Engineer: The target is the ferredoxin reductase component of 3-ketosteroid-9-alpha-monooxygenase from Mycobacteriaceae.

Target sequence: MPEAGECAAVQTGVEAATVEVDVDGARHRLPWPRDQSLVDTMLDAGIDVPHSCREGHCGSCVATLTSGEVYMGSCDILEPHDRADGLILGCQARPVTPEVHVEF

Starting nanobody, numbered sequentially along the chain: ELQLVESGGGLVQAGGSLTVSCAASGFTLRIRTTGWSRQAPGKERELVAAIDHGGNIDYADTVKGRFTISRDNAKNTLYLQMNSLKPEDTAMYYCAARNRPRVVFRLEEFDYWGQGTQVTVSG

Structure prediction before any mutation:
Amino acid sequence: MPEAGECAAVQTGVEAATVEVDVDGARHRLPWPRDQSLVDTMLDAGIDVPHSCREGHCGSCVATLTSGEVYMGSCDILEPHDRADGLILGCQARPVTPEVHVEF
Amino acid sequence: ELQLVESGGGLVQAGGSLTVSCAASGFTLRIRTTGWSRQAPGKERELVAAIDHGGNIDYADTVKGRFTISRDNAKNTLYLQMNSLKPEDTAMYYCAARNRPRVVFRLEEFDYWGQGTQVTVSG
Repeated sequence: MPEAGECAAVQTGVEAATVEVDVDGARHRLPWPRDQSLVDTMLDAGIDVPHSCREGHCGSCVATLTSGEVYMGSCDILEPHDRADGLILGCQARPVTPEVHVEF
Repeated sequence: ELQLVESGGGLVQAGGSLTVSCAASGFTLRIRTTGWSRQAPGKERELVAAIDHGGNIDYADTVKGRFTISRDNAKNTLYLQMNSLKPEDTAMYYCAARNRPRVVFRLEEFDYWGQGTQVTVSG
């Protein structure tokens, strides 16, 4: 697969954030360290989440950002309109804002 | 720029088979819930099949066992293979996509629609 569409370089985010994650009809509120992906944060909290490759090219970790901001190290499968619709890769996302809301 | 373009519709005899396809441009289908709806003359549009980013599939009860939805991620194209066609399957078939990844089998949750391709089943 081509590596086209790589996202921004690592950005300085908040040291820790709070993420509200809606998954399978349940809402979870988790501490989200800035150096940890959303998927890893959820797995550490015991929340089951789709994650095939963890490298940003398979799309199984995709979620919708409904509030706040994240940055991603790699998002080569996301077109500009996908990002405008709020789609993020949970395996690549790191928090930028102190509060983030994501829906799986 | 954003487009969903259906093709492959046509006239087919009852009991026959037909595959319709939907090519997407300007966005990525494999990271979204995508699907097919249909609208028969004088009836409301109804969802036929949907597939999400993880490959989870739902079908309307009226087509289960006869229709198969699939997606070619490399071509950014969605398919509906229709077998054992009946006259009541006659409809305009529309490709659809959500702006969110998870499957939801509700027509009103789809955000993008194609122009449709006509399938007519005679017999």

Analyst: All the structures and binding effects discussed here are computed predictions rather than measurements.

Engineer: The first round is Thr28Tyr, in the binder's CDR1. How does it compare with the starting design?

Analyst: It is expected to hurt. Thr28 hydrogen bonds to the backbone of target Ile77 and uses both its side chain and its backbone to bond to target Asp82. With tyrosine, no reliable binding pose emerges. A large ring probably cannot place its hydroxyl where the short threonine does. The starting design remains the reference, meaning the best design so far, on which each new round builds.

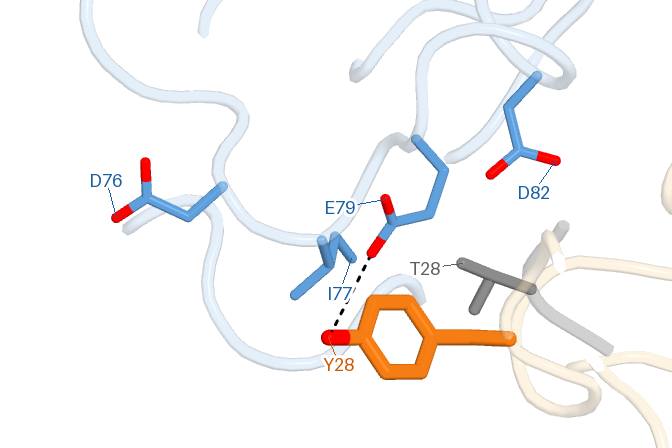
Thr28Tyr near target Asp76, Ile77, Glu79 and Asp82, with the old side chain in gray, the new one in orange and target residues in blue. Throughout, dashed lines are the polar contacts of just the one model drawn; the text counts only contacts that most of the models share.

Engineer: What about Gly54Leu, in CDR2?

Analyst: This mutation is expected to help a great deal. Glycine makes no consistent contact, whereas leucine rests against target Pro50 and Ser60, plausibly burying loop surface that glycine leaves uncovered. Elsewhere, binder Pro101 gains contact with target Leu87 as binder Arg32 loses it, and binder Tyr112 settles against target Asp85. Leu54 joins the reference.

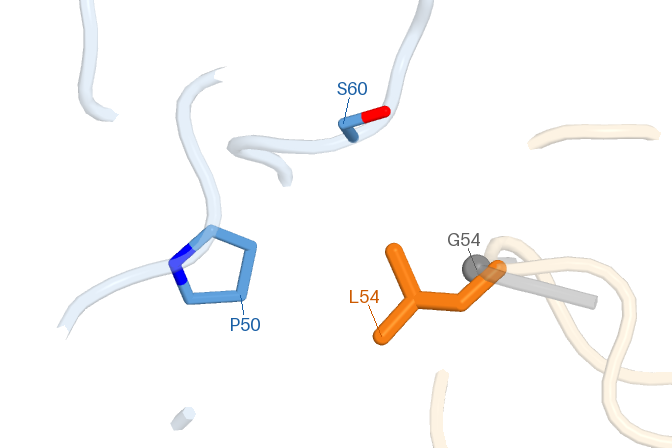
Gly54Leu with target Pro50 and Ser60.

Engineer: How does Thr34Val in CDR1 fare?

Analyst: Predicted binding is essentially unchanged. Valine replaces a hydroxyl with a methyl while keeping the branched shape, and neither residue has a lasting contact with the target. The reference keeps Thr34.

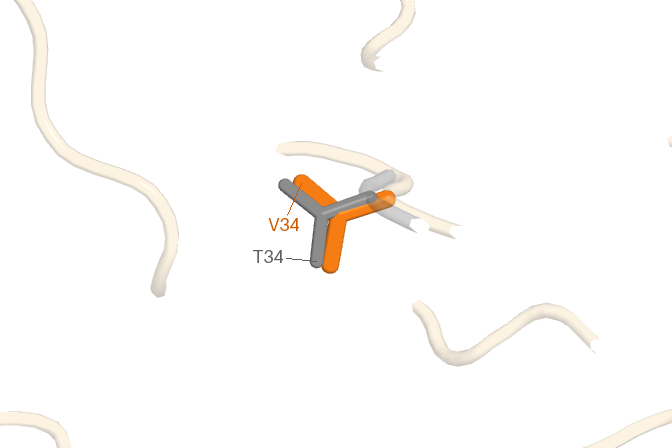
Thr34Val, with no target residue near enough to be drawn.

Engineer: And Phe27Ser, in the same loop?

Analyst: That is expected to hurt badly. Phe27 only grazes target Glu79, His81 and Asp82, yet the serine variant cannot be placed on the target with confidence. Such light contacts do not explain so large a loss. The ring may support the shape of CDR1, as aromatic residues here often do in antibodies. Phe27 stays.

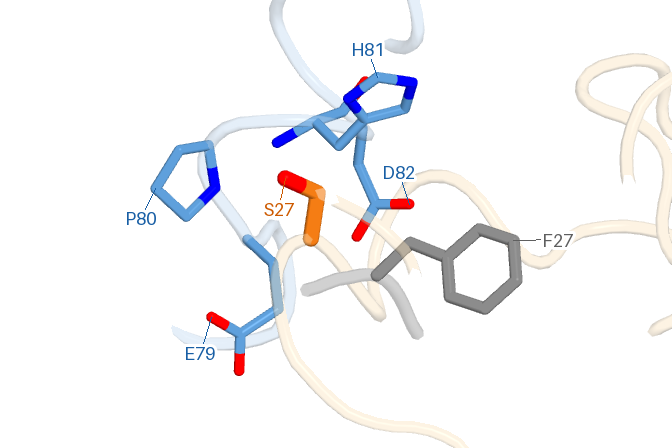
Phe27Ser, with the variant laid onto the earlier design's pose, beside target Glu79, Pro80, His81 and Asp82.

Engineer: What does Asn99Tyr do in CDR3?

Analyst: It is expected to hurt, so Asn99 is retained. Both side chains lie against target Asp85, and the larger ring finds no new partner. Binder Arg32 regains target Leu87, but binder Tyr112 loses its packing against Asp85. Two tyrosines may be competing for room around one aspartate.

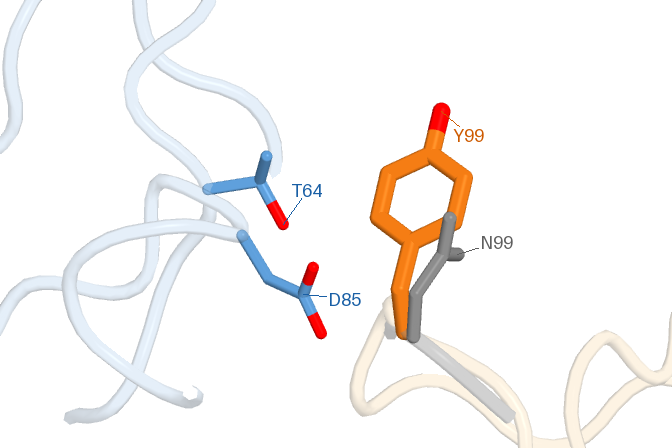
Asn99Tyr with target Thr64 and Asp85.

Engineer: Suppose CDR1 takes two mutations together, Gly26Asn/Ile31Asn.

Analyst: The pair is expected to hurt severely. In the reference, Gly26 forms a backbone-to-backbone hydrogen bond with target His81, and Ile31 nestles against target Val62, Asp82 and Leu87. The variant has no dependable pose. A polar amide would seem a poor match for that valine and leucine, but the damage cannot be assigned to either mutation alone. Neither is kept.

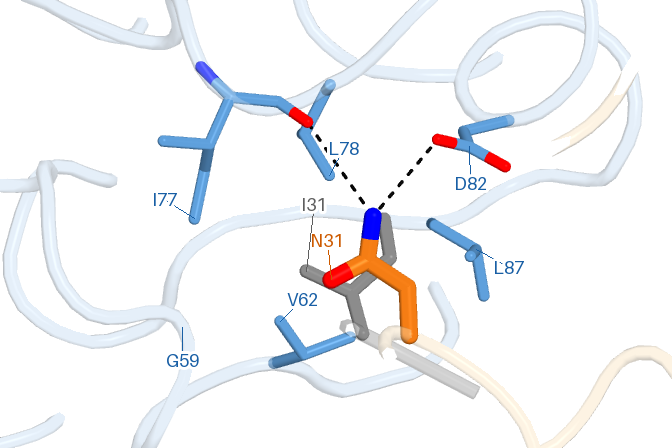
Ile31Asn among target Gly59, Val62, Ile77, Leu78, Asp82 and Leu87.

Engineer: What comes of Arg30Phe, also in CDR1?

Analyst: Phenylalanine is expected to help. Arg30 hydrogen bonds to the backbones of target His57 and Cys58 and leans on Cys58. Phe30 gives those up and lies against target Ile77 instead. One reading is that the arginine's bonds do not repay the cost of immobilizing a long, charged side chain and stripping away its water. The reference now carries Phe30 and Leu54.

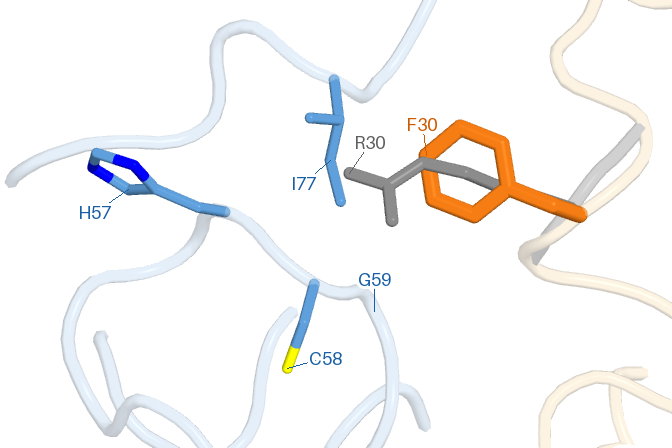
Arg30Phe with target His57, Cys58, Gly59 and Ile77.

Engineer: How about Tyr112Thr, at the end of CDR3?

Analyst: This one is expected to hurt. Tyr112 hydrogen bonds to target His81 and Asp85 and also presses against Asp85. Threonine has a hydroxyl too, but it is apparently too short to reach and holds no stable contact. Target Leu87 also switches partners, from binder Pro101 to Arg32. The tyrosine stays.

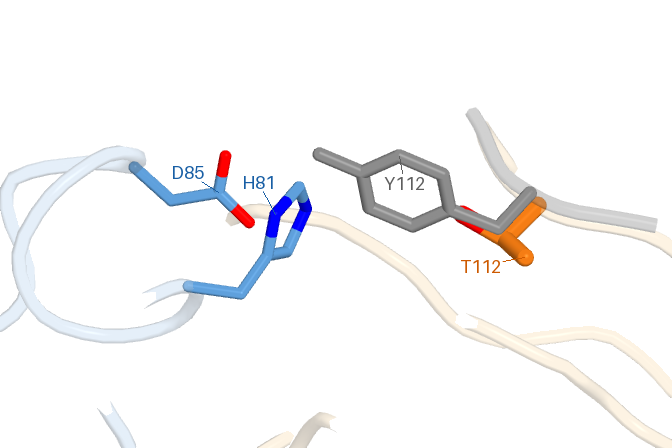
Tyr112Thr with target His81 and Asp85.

Engineer: What is the prediction for Arg102Val in CDR3?

Analyst: It is expected to make little difference. In this reference, Arg102 only brushes target Asp24, Gly25 and Phe104, and valine keeps a faint contact with Phe104. The positive charge seems to contribute little in this setting. With no clear gain, Arg102 remains.

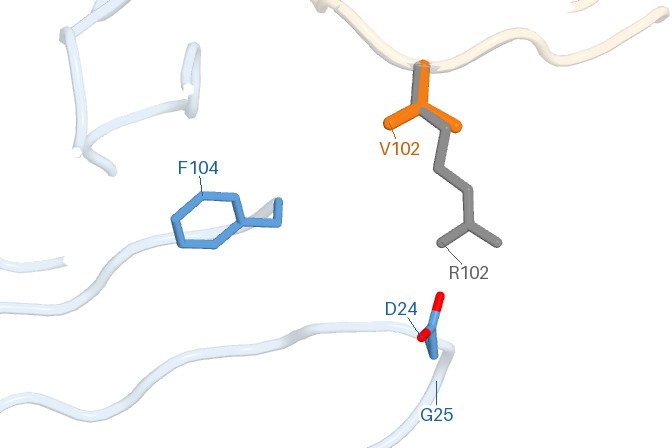
Arg102Val with target Asp24, Gly25 and Phe104.

Engineer: And Gly26Ser/Arg100Val, which changes both CDR1 and CDR3?

Analyst: Together they are expected to hurt. Arg100 forms a salt bridge with Glu103 on a target strand, while valine merely skims target Thr64 and Leu87. Ser26 makes a backbone hydrogen bond to target His81, where Gly26 in this reference only grazes Glu79 and His81. Target Leu87 again trades binder Pro101 for Arg32. The lost salt bridge is a plausible cause, though neither mutation is tested alone. Both are dropped.

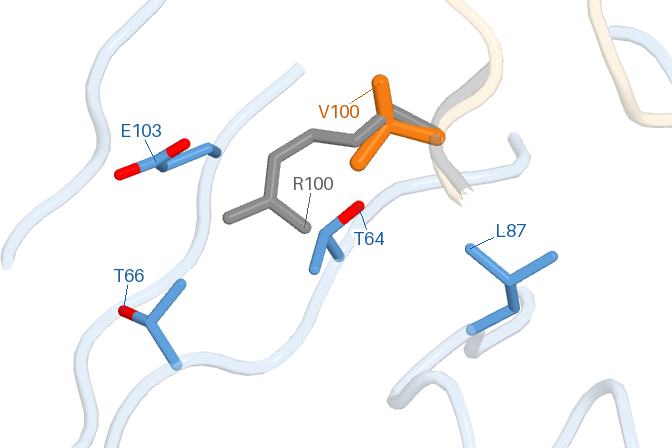
Arg100Val with target Thr64, Thr66, Leu87 and Glu103.

Engineer: Back at binder position 99, what does Asn99Lys give?

Analyst: The expected effect is neutral. Lysine lies against target Asp85 as asparagine does, and no salt bridge appears despite the opposite charges. Binder Arg32 picks up target Leu87 and binder Arg100 picks up target Thr64, without a clear benefit. The position seems to accept a flexible chain more readily than a tyrosine ring. The reference keeps Asn99.

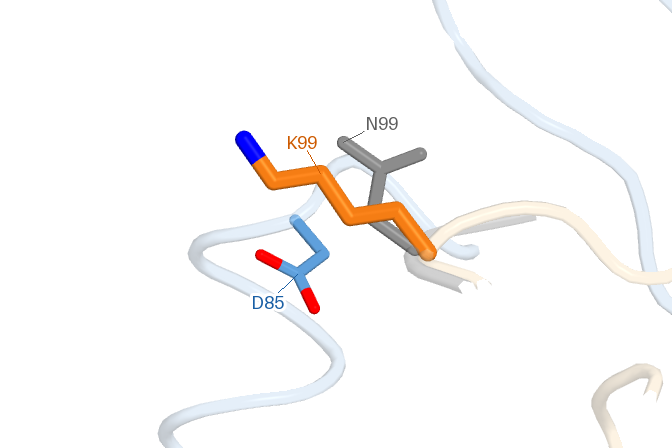
Asn99Lys beside target Asp85.

Engineer: How does Phe30Asn/Pro101Ser, in CDR1 and CDR3, turn out?

Analyst: The combination is expected to help. Pro101 sits against target Val62, Ala63 and Leu87. Serine keeps the first two contacts and adds hydrogen bonds: its backbone bonds to target Thr64, and its hydroxyl reaches the Thr64 side chain and the backbones of Thr64 and Glu103. Proline has neither a hydroxyl nor a backbone NH to offer these strands.

Asn30, meanwhile, loses phenylalanine's contact with target Ile77 and finds no steady replacement. Binder Gly26 regains its bond to target His81, binder Arg32 meets target Leu87, and binder Asn99 leaves target Asp85. The serine's bonds could explain the gain, but this round cannot separate the two mutations. Both enter the reference alongside Leu54.

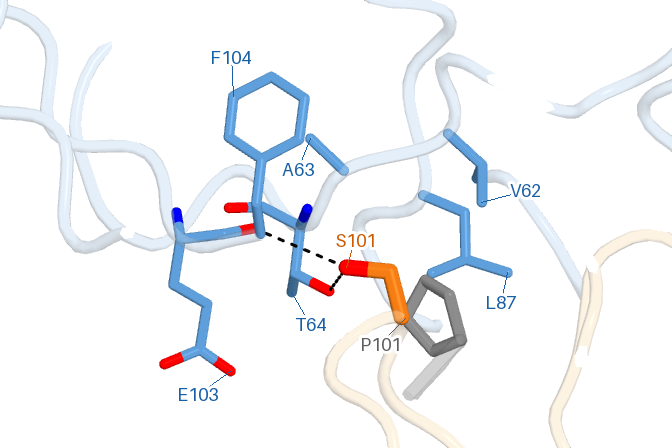
Pro101Ser with target Val62, Ala63, Thr64, Leu87, Glu103 and Phe104.

Engineer: What happens with Gly26Leu in CDR1?

Analyst: It is expected neither to help nor to hurt. The backbone bond to target His81 gives way to glancing contacts with Glu79 and His81. That suggests neither glycine nor its bond is essential, and it hints that the earlier pairs involving position 26 suffer from their other mutation, although asparagine and serine could behave differently from leucine. Gly26 stays.

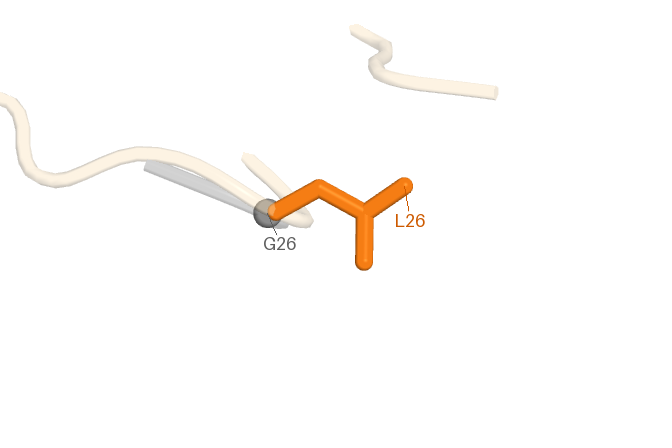
Gly26Leu, with no target residue close enough to appear.

Engineer: And Ser101Thr in CDR3?

Analyst: Threonine is expected to hurt greatly. It keeps the contacts with target Val62 and Ala63 and the hydrogen bonds to Thr64, but loses the bond to the backbone of target Glu103. The added methyl may keep the hydroxyl from seating properly in a tight space, though the contacts only partly account for a loss this large. Ser101 is retained.

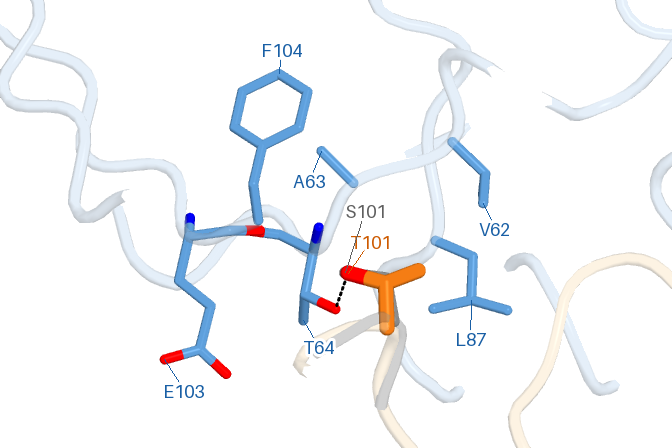
Ser101Thr with target Val62, Ala63, Thr64, Leu87, Glu103 and Phe104.

Engineer: What about the neighboring mutation, Arg102Trp?

Analyst: It is expected to hurt a lot. Arg102 now rests against target Phe104, and tryptophan reaches both Phe104 and Pro50. However, binder Ser101 loses its packing against target Val62 and Ala63 and its backbone bond to Thr64. The bulky ring appears to win its own contact by pulling its neighbor out of place. The reference is unchanged.

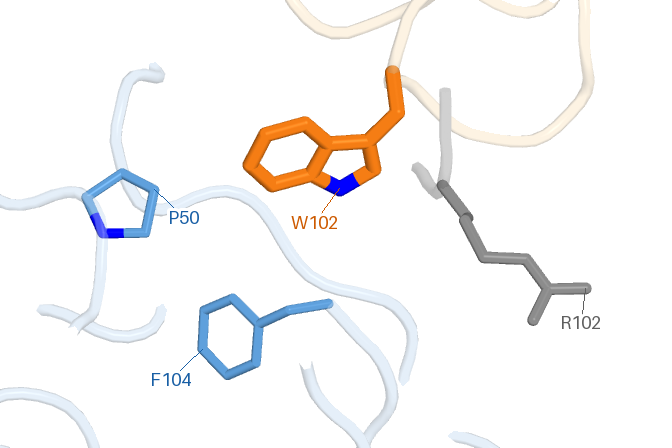
Arg102Trp, with the old binder laid onto the new pose, beside target Pro50 and Phe104.

Engineer: How does Thr28Asp/Arg102Ser, in CDR1 and CDR3, compare?

Analyst: These mutations are expected to hurt, and neither is carried forward. Asp28 touches target Ile77 but lacks threonine's hydrogen bonds to Ile77 and Asp82, and it brings a negative charge to an acidic patch. Ser102 only brushes target Glu103 and Phe104, where arginine lies against Phe104. Binder Gly26 also loses its bond to target His81, and binder Ile31 loses target Leu87. Since valine is tolerated at 102 in an earlier reference, Asp28 is the likelier cause, but that is an inference.

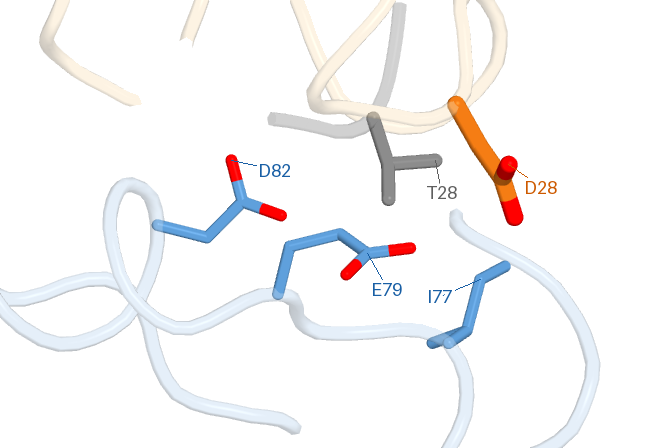
Thr28Asp with target Ile77, Glu79 and Asp82.

Engineer: What if Ser101Pro puts proline back in CDR3 while Asn30 stays?

Analyst: The reversal is expected to hurt. Proline contacts target Val62 and Leu87 but gives up Ala63 and the hydrogen bonds to Thr64 and Glu103. Binder Asn99 returns to target Asp85 and binder Arg102 forms a salt bridge with target Asp24, while binder Gly26 loses its bond to target His81 and binder Arg32 loses target Leu87. Because only position 101 changes, this round supports a predicted benefit from serine itself. Ser101 stays.

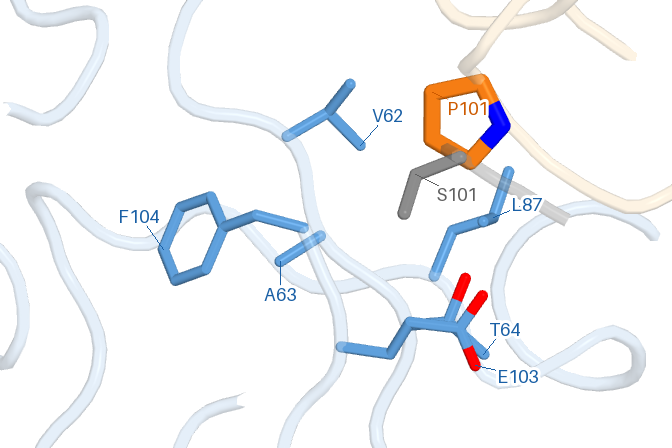
Ser101Pro with target Val62, Ala63, Thr64, Leu87, Glu103 and Phe104.

Engineer: Which design is best overall?

Analyst: It is the starting nanobody with Arg30Asn/Gly54Leu/Pro101Ser. It is predicted to bind far better than the start, and its interface is modelled with confidence.

Final sequence: ELQLVESGGGLVQAGGSLTVSCAASGFTLNIRTTGWSRQAPGKERELVAAIDHLGNIDYADTVKGRFTISRDNAKNTLYLQMNSLKPEDTAMYYCAARNRSRVVFRLEEFDYWGQGTQVTVSG

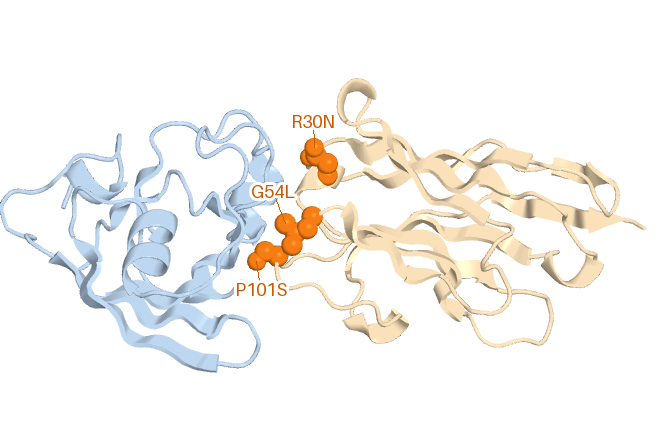
The whole final complex, with the target in pale blue, the binder in pale orange and the side chains that differ from the start as orange spheres.

Engineer: What does this target want from a binder?

Analyst: The predictions favor a hydrophobic side chain such as leucine at binder position 54, covering target Pro50 and Ser60, and a small, unbranched serine at 101, bonding to target Thr64 and Glu103. They also favor keeping binder Thr28 for its bonds to target Ile77 and Asp82, binder Tyr112 for its reach to His81 and Asp85 on the target helix, and binder Phe27, perhaps as a loop support.

The modelled interface also sets the binder's nonpolar Ile31 against target Val62 and Leu87, its His53 against Ser60 and Val62, and its framework Leu2 against His81. Binder Arg32 forms salt bridges with target Asp82 and Asp85, as binder Arg100 does with Glu103. None of these binder residues is mutated alone, so their individual worth is less certain.

Binder positions 26, 34, 99 and 102 each tolerate a substitution, and position 30 needs no steady contact in the best design. The predictions disfavor tyrosine at 28 or 99, tryptophan at 102, threonine or proline at 101, small polar replacements at 27 or 112, and probably a negative charge at 28. An added contact appears worthwhile only when it leaves the key neighboring hydrogen bonds in place.